The starting design is a 91-residue minibinder against a GNAT acetyltransferase domain-containing protein from Laceyella.

Target sequence: MMRILDMKDPVTLSRIVEIQQRAYRIEAEIIGCDQLPPLNDTEDSLKCSPETFIGYYEQDVLVGVLSYEQNGQLVDICRLAIHPAYFRRGIASRLLSHALELDGAAIWEVQTGQANRPAINCYLKHGFTIVESFATPEGIQLVKLRK

Starting design: EVKYNSTKVEVPGIGSVTFMMKIEDDEIEIPSVRVRYDKYNSGYAPKDYNPKKVEKLKDSFLVYTDLVDKNGKKTEKIFEFSKDGELLEIR

The two are predicted to dock like this:
């Protein structure tokens, strides 16, 4: 079951932090970087967040999250994280499909590590295309995808 | 009452800087500062970090940052916010 998360609920916030820690440590290993922004999230920083969070629940347990920030016609996907125990069950694809249906007329963008082929393939399968390749000032190789 | 908010500031030569703010009466905490490095506001996925320093003034707060421009040069920027978290000045 998917729903918009209550970013004022301490139980929800604690679970988001847990999911992000577990999922983004795996991504950090894939792309060779241990400085991914979601790894620095706290409950307080999440409470401040301008992003909308969509959660995927399995048997009343939050196991995946997608977040986005809308700026006019542009929607930036900021997070897509699945608890590793629930990998390879199509949860990321379901979250992404659900989000994209919320505003089919918007321009959707996302950035991810160039080496993160599973994430890139997921976005490509949902109609995103790679529109830019670049490095951050810190030297992290990224791709930007747009739908 | 504790107010959780964010304020986004466009900084020429650097990009978009978002300040995560926890405001309680006349106290402000900055749990995170997010920077998007590019001249088009959508190009980079920067890392979050704590501010270098937060200084309380009588009617405002100064937030000290070490930002990195598109060329990798570190630049200190000081942001002044009202007690309500609104940007007043970049020094």
């Amino acid at each position: 079951m998917m729903r918009i998360l209550d970013m004022k609920d301490p139980v929800t916030l604690s679970r988001i932090v847990e999911i992000q820690q577990r999922a983004y440590r795996i991504e950090a290993e894939i792309i060779g970087c241990d400085q991914l922004p979601p790894l620095n999230d706290t409950e307080d920083s999440l409470k401040c967040s301008p992003e909308t969070f969509i959660g995927y629940y399995e048997q009343d347990v939050l196991v995946g999250v997608l977040s986005y920030e809308q700026n006019g016609q542009l929607v930036d996907i900021c997070r897509l994280a699945i608890h590793p125990a629930y990998f390879r069950r199509g949860i990321a694809s379901r979250l992404l499909s659900h989000a994209l249906e919320l505003d089919g007329a918007a321009i959707w963008e996302v950035q991810t590590g160039q080496a993160n082929r599973p994430a890139i393939n997921c976005y490509l399968k949902h109609g995103f295309t790679i529109v830019e390749s670049f490095a951050t000032p810190e030297g992290i190789q990224l791709v930007k995808l747009r739908k | 009452e504790v107010k959780y908010n964010s304020t986004k500031v466009e900084v020429p030569g650097i990009g978009s800087v978002t300040f995560m703010m926890k405001i309680e009466d006349d106290e402000i905490e900055i749990p995170s500062v997010r920077v998007r490095y590019d001249k088009y506001n959508s190009g980079y996925a920067p890392k979050d970090y704590n501010p270098k320093k937060v200084e309380k003034l009588k009617d405002s707060f100064l937030v000290y940052t070490d930002l990195v421009d598109k060329n990798g040069k570190k630049t200190e920027k000081i942001f002044e916010f009202s007690k309500d978290g609104e940007l007043l000045e970049i020094r």

The binder lays its strands against a target helix, with Tyr4, Met20, Lys22 and Pro31 gathered around the target's Asp44 and Cys48. Binder Lys8, Arg34 and Arg36 pair with acidic residues nearby, while a loop hydrogen-bonds through its backbone to target Gln111.

Structures and outcomes alike are computed, so each verdict comes from a prediction rather than a measurement. Each variant is built on and compared with the best design so far, called the parent sequence.

## Variant 1

Y4L, K22Y, V68L and D69F together are predicted to be very harmful. In the parent, Tyr4 rests against target Asp44, Lys47 and Cys48, Lys22 forms a salt bridge with that aspartate, and loop residue Val68 touches target Pro137. The variant has no reliable pose, so losing the charge pair is only one possible cause.

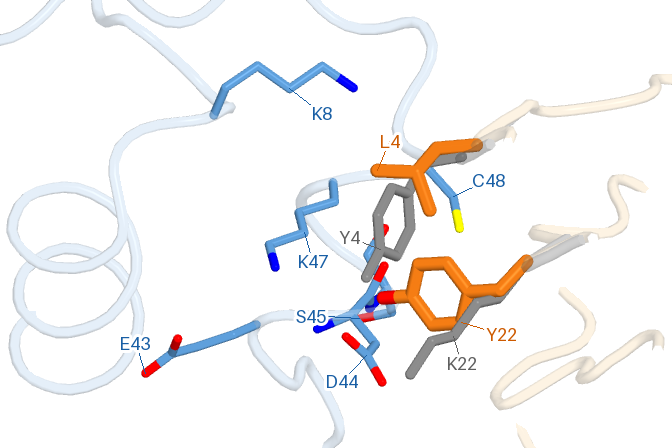
Y4L and K22Y overlaid on the parent's pose near target Asp44, Lys47 and Cys48, with old side chains gray, new ones orange and target residues blue. Here and below, any dashes link polar atoms that lie close in one sampled model; the description keeps to bonds found in a majority of the models.

## Variant 2

With Y4R and G43D, the design scores far below the parent sequence and cannot be placed with confidence. Arginine may be repelled by target Lys47, while aspartate may disturb the loop where the binder's Gly43 hydrogen-bonds to target Gln111.

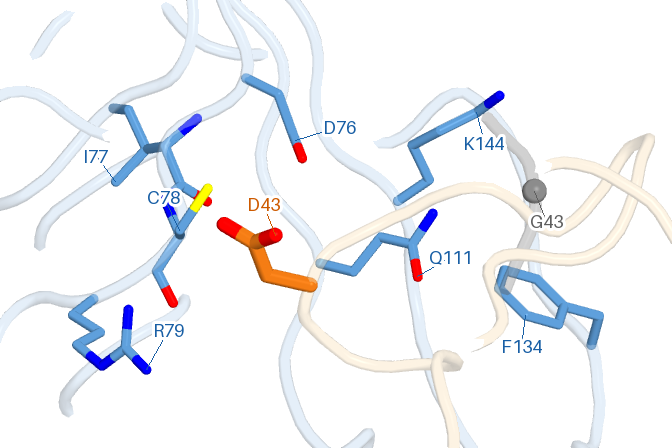
G43D overlaid on the parent's pose near target Asp76, Cys78 and Gln111.

## Variant 3

Predicted affinity increases with N5L and S32L. Binder position 5 still only grazes target Cys48, but Leu32, on the third strand, packs against target Ser45, which serine hardly reaches. The pose shifts, adding a hydrogen bond from binder Ser6 to the target's Cys48 backbone and a salt bridge from binder Arg34 to target Asp41. The benefit may therefore be partly indirect. Both substitutions are kept.

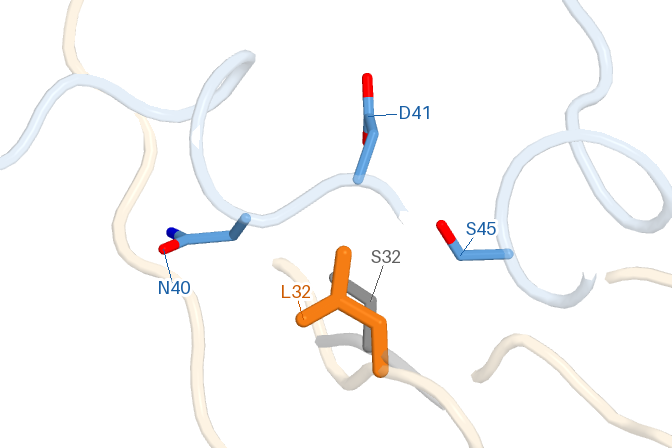
S32L beside target Asn40, Asp41 and Ser45.

## Variant 4

P31A and G43N make the design less likely to bind, by the model. Binder Ala31 keeps proline's contact with target Asp44 but loses Ser45, while the new asparagine meets target Cys78. Thinner packing against the helix may outweigh the added loop contact.

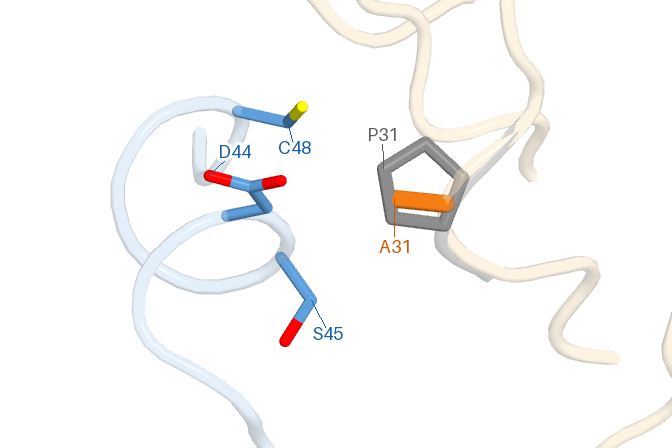
P31A facing target Asp44, Ser45 and Cys48.

## Variant 5

S6D with S42L sharply decreases predicted affinity, and no dependable pose emerges. The parent's Ser42 only brushes target Gln111 and Phe134, but its Ser6 hydrogen-bonds to the backbone of target Cys48. Aspartate cannot donate a hydrogen bond as serine can, which may contribute.

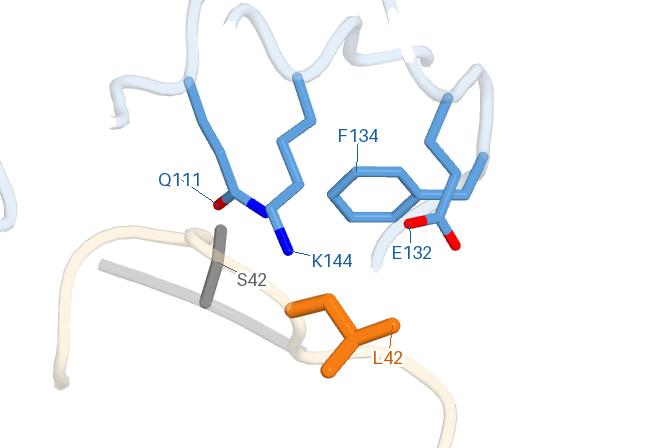
S42L near target Gln111 and Phe134.

## Variant 6

The pair K22A and Y40F is predicted to be strongly harmful. Alanine removes the second strand's salt bridge to target Asp44, and binder Tyr4 and Ser6 also lose contacts with the helix. In the loop, Phe40 settles on target Leu74, whereas tyrosine skims Phe134. That hydrophobic contact apparently cannot compensate.

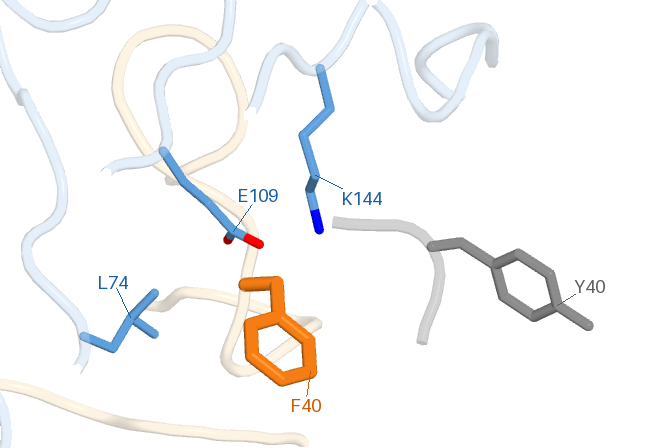
Y40F near target Leu74, Glu109 and Lys144, with the parent overlaid on the new pose.

## Variant 7

A variant carrying P31V and A45Y scores above the parent sequence. Valine, well suited to a strand, preserves the contacts with target Asp44 and Ser45. Where the loop's Ala45 scarcely reaches the surface, tyrosine lies against target Leu36, Pro37, Gln111 and Leu142. Covering this largely nonpolar patch plausibly explains the gain, although binder Leu32 loses its packing on target Ser45. Both substitutions carry forward.

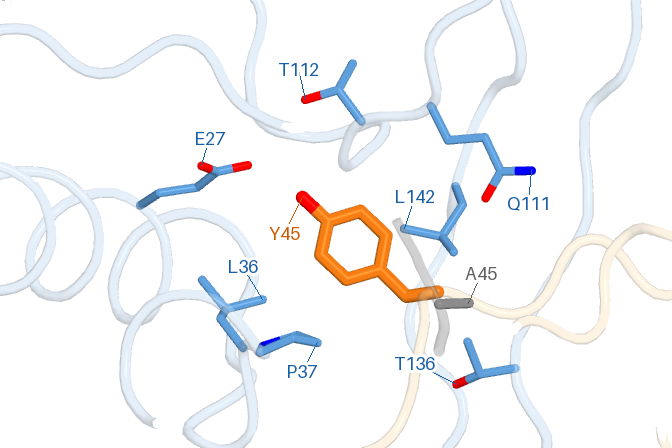
A45Y among target Leu36, Pro37, Gln111 and Leu142.

## Variant 8

Predicted affinity falls steeply with K22E, D25E, G43N and Y45A. Binder Glu22 puts a negative charge beside target Asp44, replacing attraction with likely repulsion, and Ala45 gives up the aromatic packing. Position 25 stays out of the interface. In the shifted pose, binder Asn43 gains contacts with target Pro38, Cys78 and Arg79, seemingly too little to offset the losses.

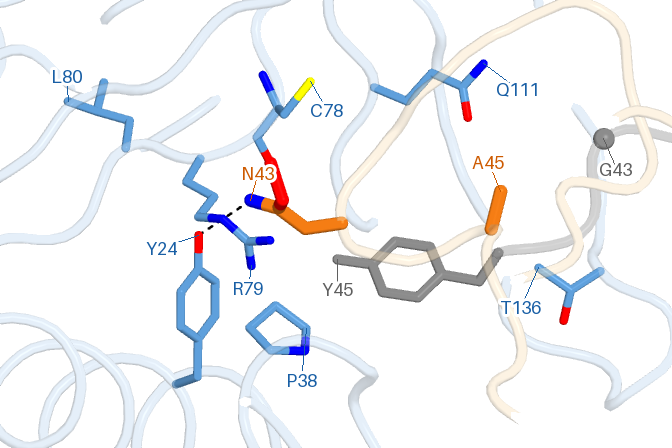
G43N and Y45A near target Pro38, Cys78 and Gln111, with the parent overlaid on the new pose.

## Variant 9

Together, V17A, V33I, G43N and P46S are predicted to be helpful. Binder positions 17 and 33 make no lasting target contact, and position 46 still just grazes target Pro37. Unlike glycine, Asn43 packs against target Pro38 and hydrogen-bonds to the Cys78 backbone. The pose shifts, bringing binder Tyr40 onto target Phe134 and binder Ser42 onto target Gln111, though the salt bridge to target Asp76 is lost.

All four substitutions join the parent sequence. G43N also appears in two losing variants, so any benefit it brings seems to depend on its company.

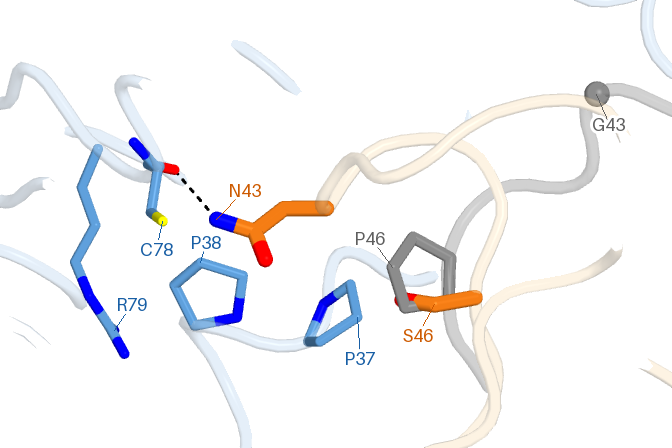
G43N and P46S near target Pro37, Pro38 and Cys78, with the parent overlaid on the new pose.

## Variant 10

By the model, Y4R, S42G, N43D and Y44R leave the design far less likely to bind. The parent's loop residue Tyr44 hydrogen-bonds to target Glu27 and Thr112 and nestles among Ile31, Leu36 and Leu142. Arginine abandons this site for the backbone of target Ile77 and Cys78. Binder Gly42 and Asp43 lose their predecessors' hydrogen bonds, and Arg4 pairs with target Asp44 but sits near the like-charged Lys47. Any of these changes could contribute.

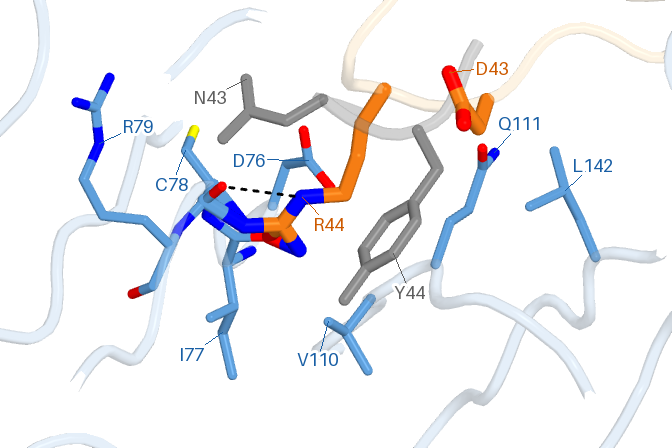
Y44R and N43D near target Ile77, Cys78 and Gln111, with the parent overlaid on the new pose.

## Variant 11

The combination of L5F, S42M, Y44Q and D48Q scores below the parent sequence. Binder Gln44 contacts target Cys78 instead of filling the tyrosine's site, again suggesting that the ring matters. Binder Met42 and Gln48 keep packing against target Gln111 and Asn40, respectively, but lose the hydrogen bonds to them. Binder position 5 remains peripheral.

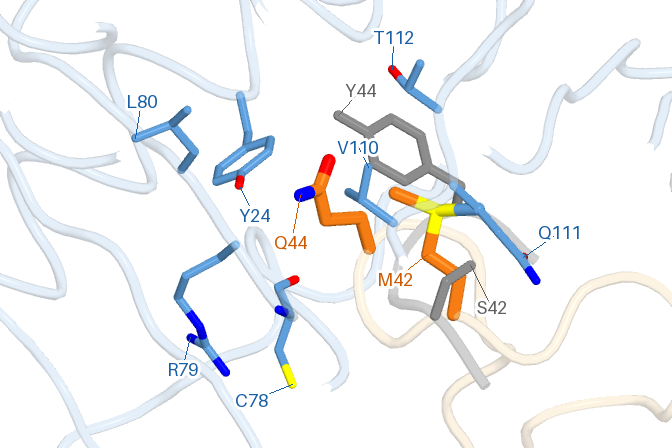
Y44Q and S42M near target Cys78, Gln111 and Thr112, with the parent overlaid on the new pose.

## Variant 12

V31W and K39V greatly decrease predicted affinity. Both add contacts: tryptophan extends to target Cys48, and valine reaches target Phe134 from a previously unengaged loop position. However, binder Tyr40 leaves that phenylalanine and binder Ser42 releases target Gln111. Bulk at the helix or a rearranged loop could be responsible.

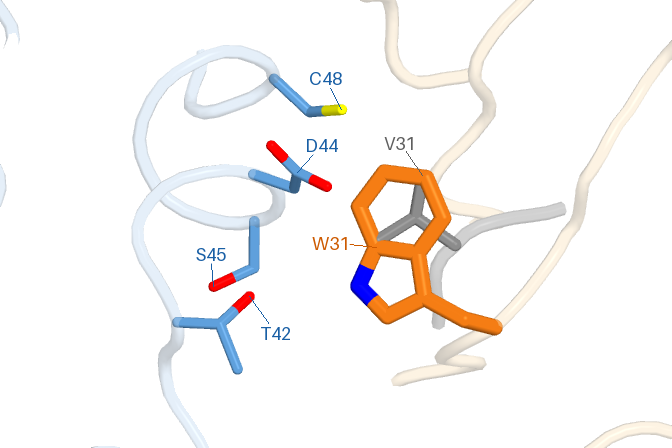
V31W against target Asp44, Ser45 and Cys48.

## Variant 13

Introducing Y4F, M20R, R36N and S46I is predicted to be highly harmful, and the pose becomes uncertain. Phenylalanine lacks the hydroxyl that probably links the parent's Tyr4 to target Asp44, and arginine brings charge where its Met20 lies against target Ser45 and Cys48. These are likelier causes than binder positions 36 and 46, which have only marginal contacts in the parent.

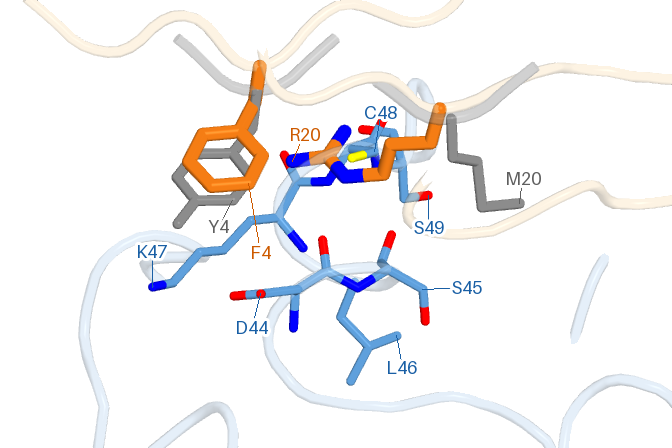
Y4F and M20R overlaid on the parent's pose near target Asp44, Ser45 and Cys48.

## Variant 14

K8R plus K22P scores far below the parent sequence. Binder Arg8 preserves the salt bridge to target Glu69. Pro22 touches target Cys48 but forfeits the bridge to Asp44, and binder Tyr4 loses that aspartate too. Proline, which removes the charge and can distort a strand, is the more probable cause.

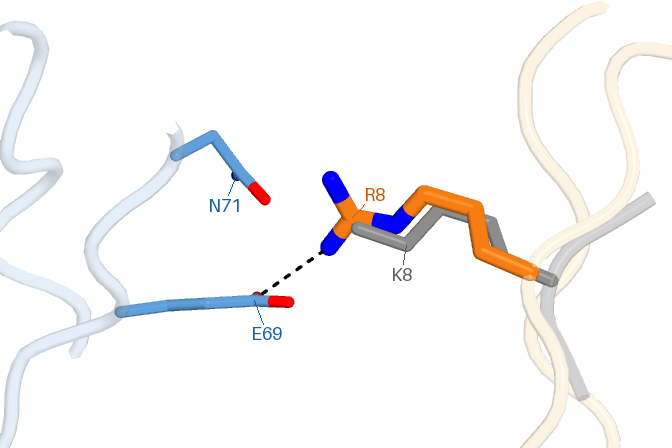
K8R beside target Glu69 and Asn71.

## Variant 15

K39N and Y40W are predicted to be harmless, scoring about level with the parent sequence. Binder position 39 has no steady contact either way, and Trp40 trades tyrosine's packing on target Phe134 for a glancing touch on Gln111. Binder Ser42 and Tyr44 also shed some contacts, so the contacts do not explain the tie. The parent is retained.

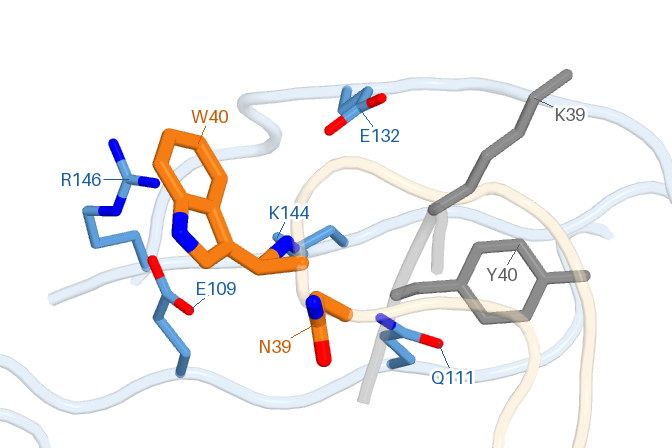
Y40W and K39N near target Gln111, Glu132 and Lys144, with the parent overlaid on the new pose.

## Variant 16

With S6D and K39R, the model finds binding much less likely. Binder Arg39, like lysine, makes no stable contact. Asp6 touches target Pro50 but loses the hydrogen bond to the target's Cys48 backbone. Both variants containing S6D fare very poorly, which points to this bond without isolating it.

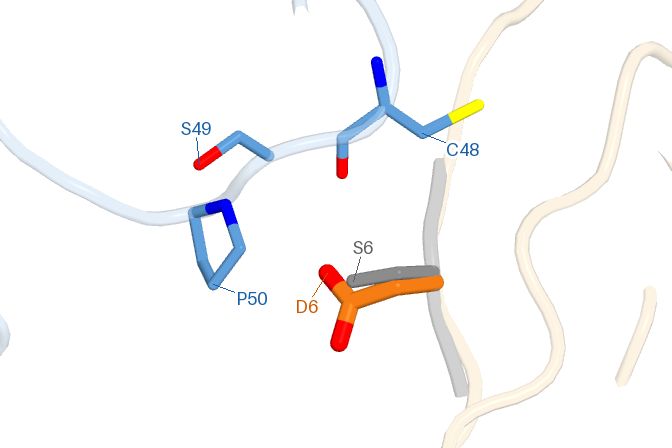
S6D beside target Cys48, Ser49 and Pro50.

## The resulting design

The best design is variant 9, which carries N5L, V17A, P31V, S32L, V33I, G43N, A45Y and P46S. It scores far above the starting design, and its interface is predicted with confidence.

Final sequence: EVKYLSTKVEVPGIGSATFMMKIEDDEIEIVLIRVRYDKYNSNYYSKDYNPKKVEKLKDSFLVYTDLVDKNGKKTEKIFEFSKDGELLEIR

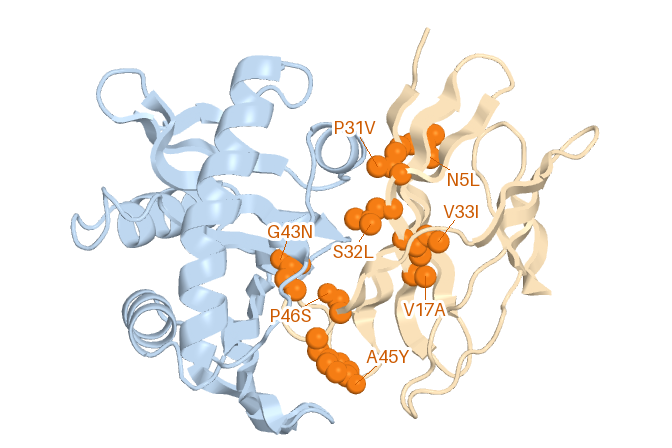
The final complex, with the target pale blue, the binder pale orange and side chains that differ from the start as orange spheres.

The predictions favor a binder that holds two regions of this target, although each residue's role is inferred from substitutions made in groups. At the target helix bearing Asp44 and Cys48, they favor a positive Lys22, hydrogen bonds from Tyr4 and Ser6, and moderately sized nonpolar side chains such as Met20 and Val31.

In the binder's loop, they favor aromatic packing beside compact polar residues. Tyr44 combines hydrophobic contact with hydrogen bonds to target Glu27 and Thr112, while Tyr45 ends up against target Thr136 and Pro137. Binder Ser42 and Asn43 hydrogen-bond to target Gln111 and Cys78, respectively. Around these regions, binder Lys8, Arg34 and Lys47 pair with target Glu69, Asp41 and Glu138, and binder Asp48 hydrogen-bonds to target Asn40.

The predictions disfavor replacing the binder's Tyr4, Lys22 or Tyr44, placing aspartate at positions 6 or 43, and using a very small or very bulky residue at position 31. A new contact is no guarantee of higher predicted affinity when it comes at the expense of these interactions.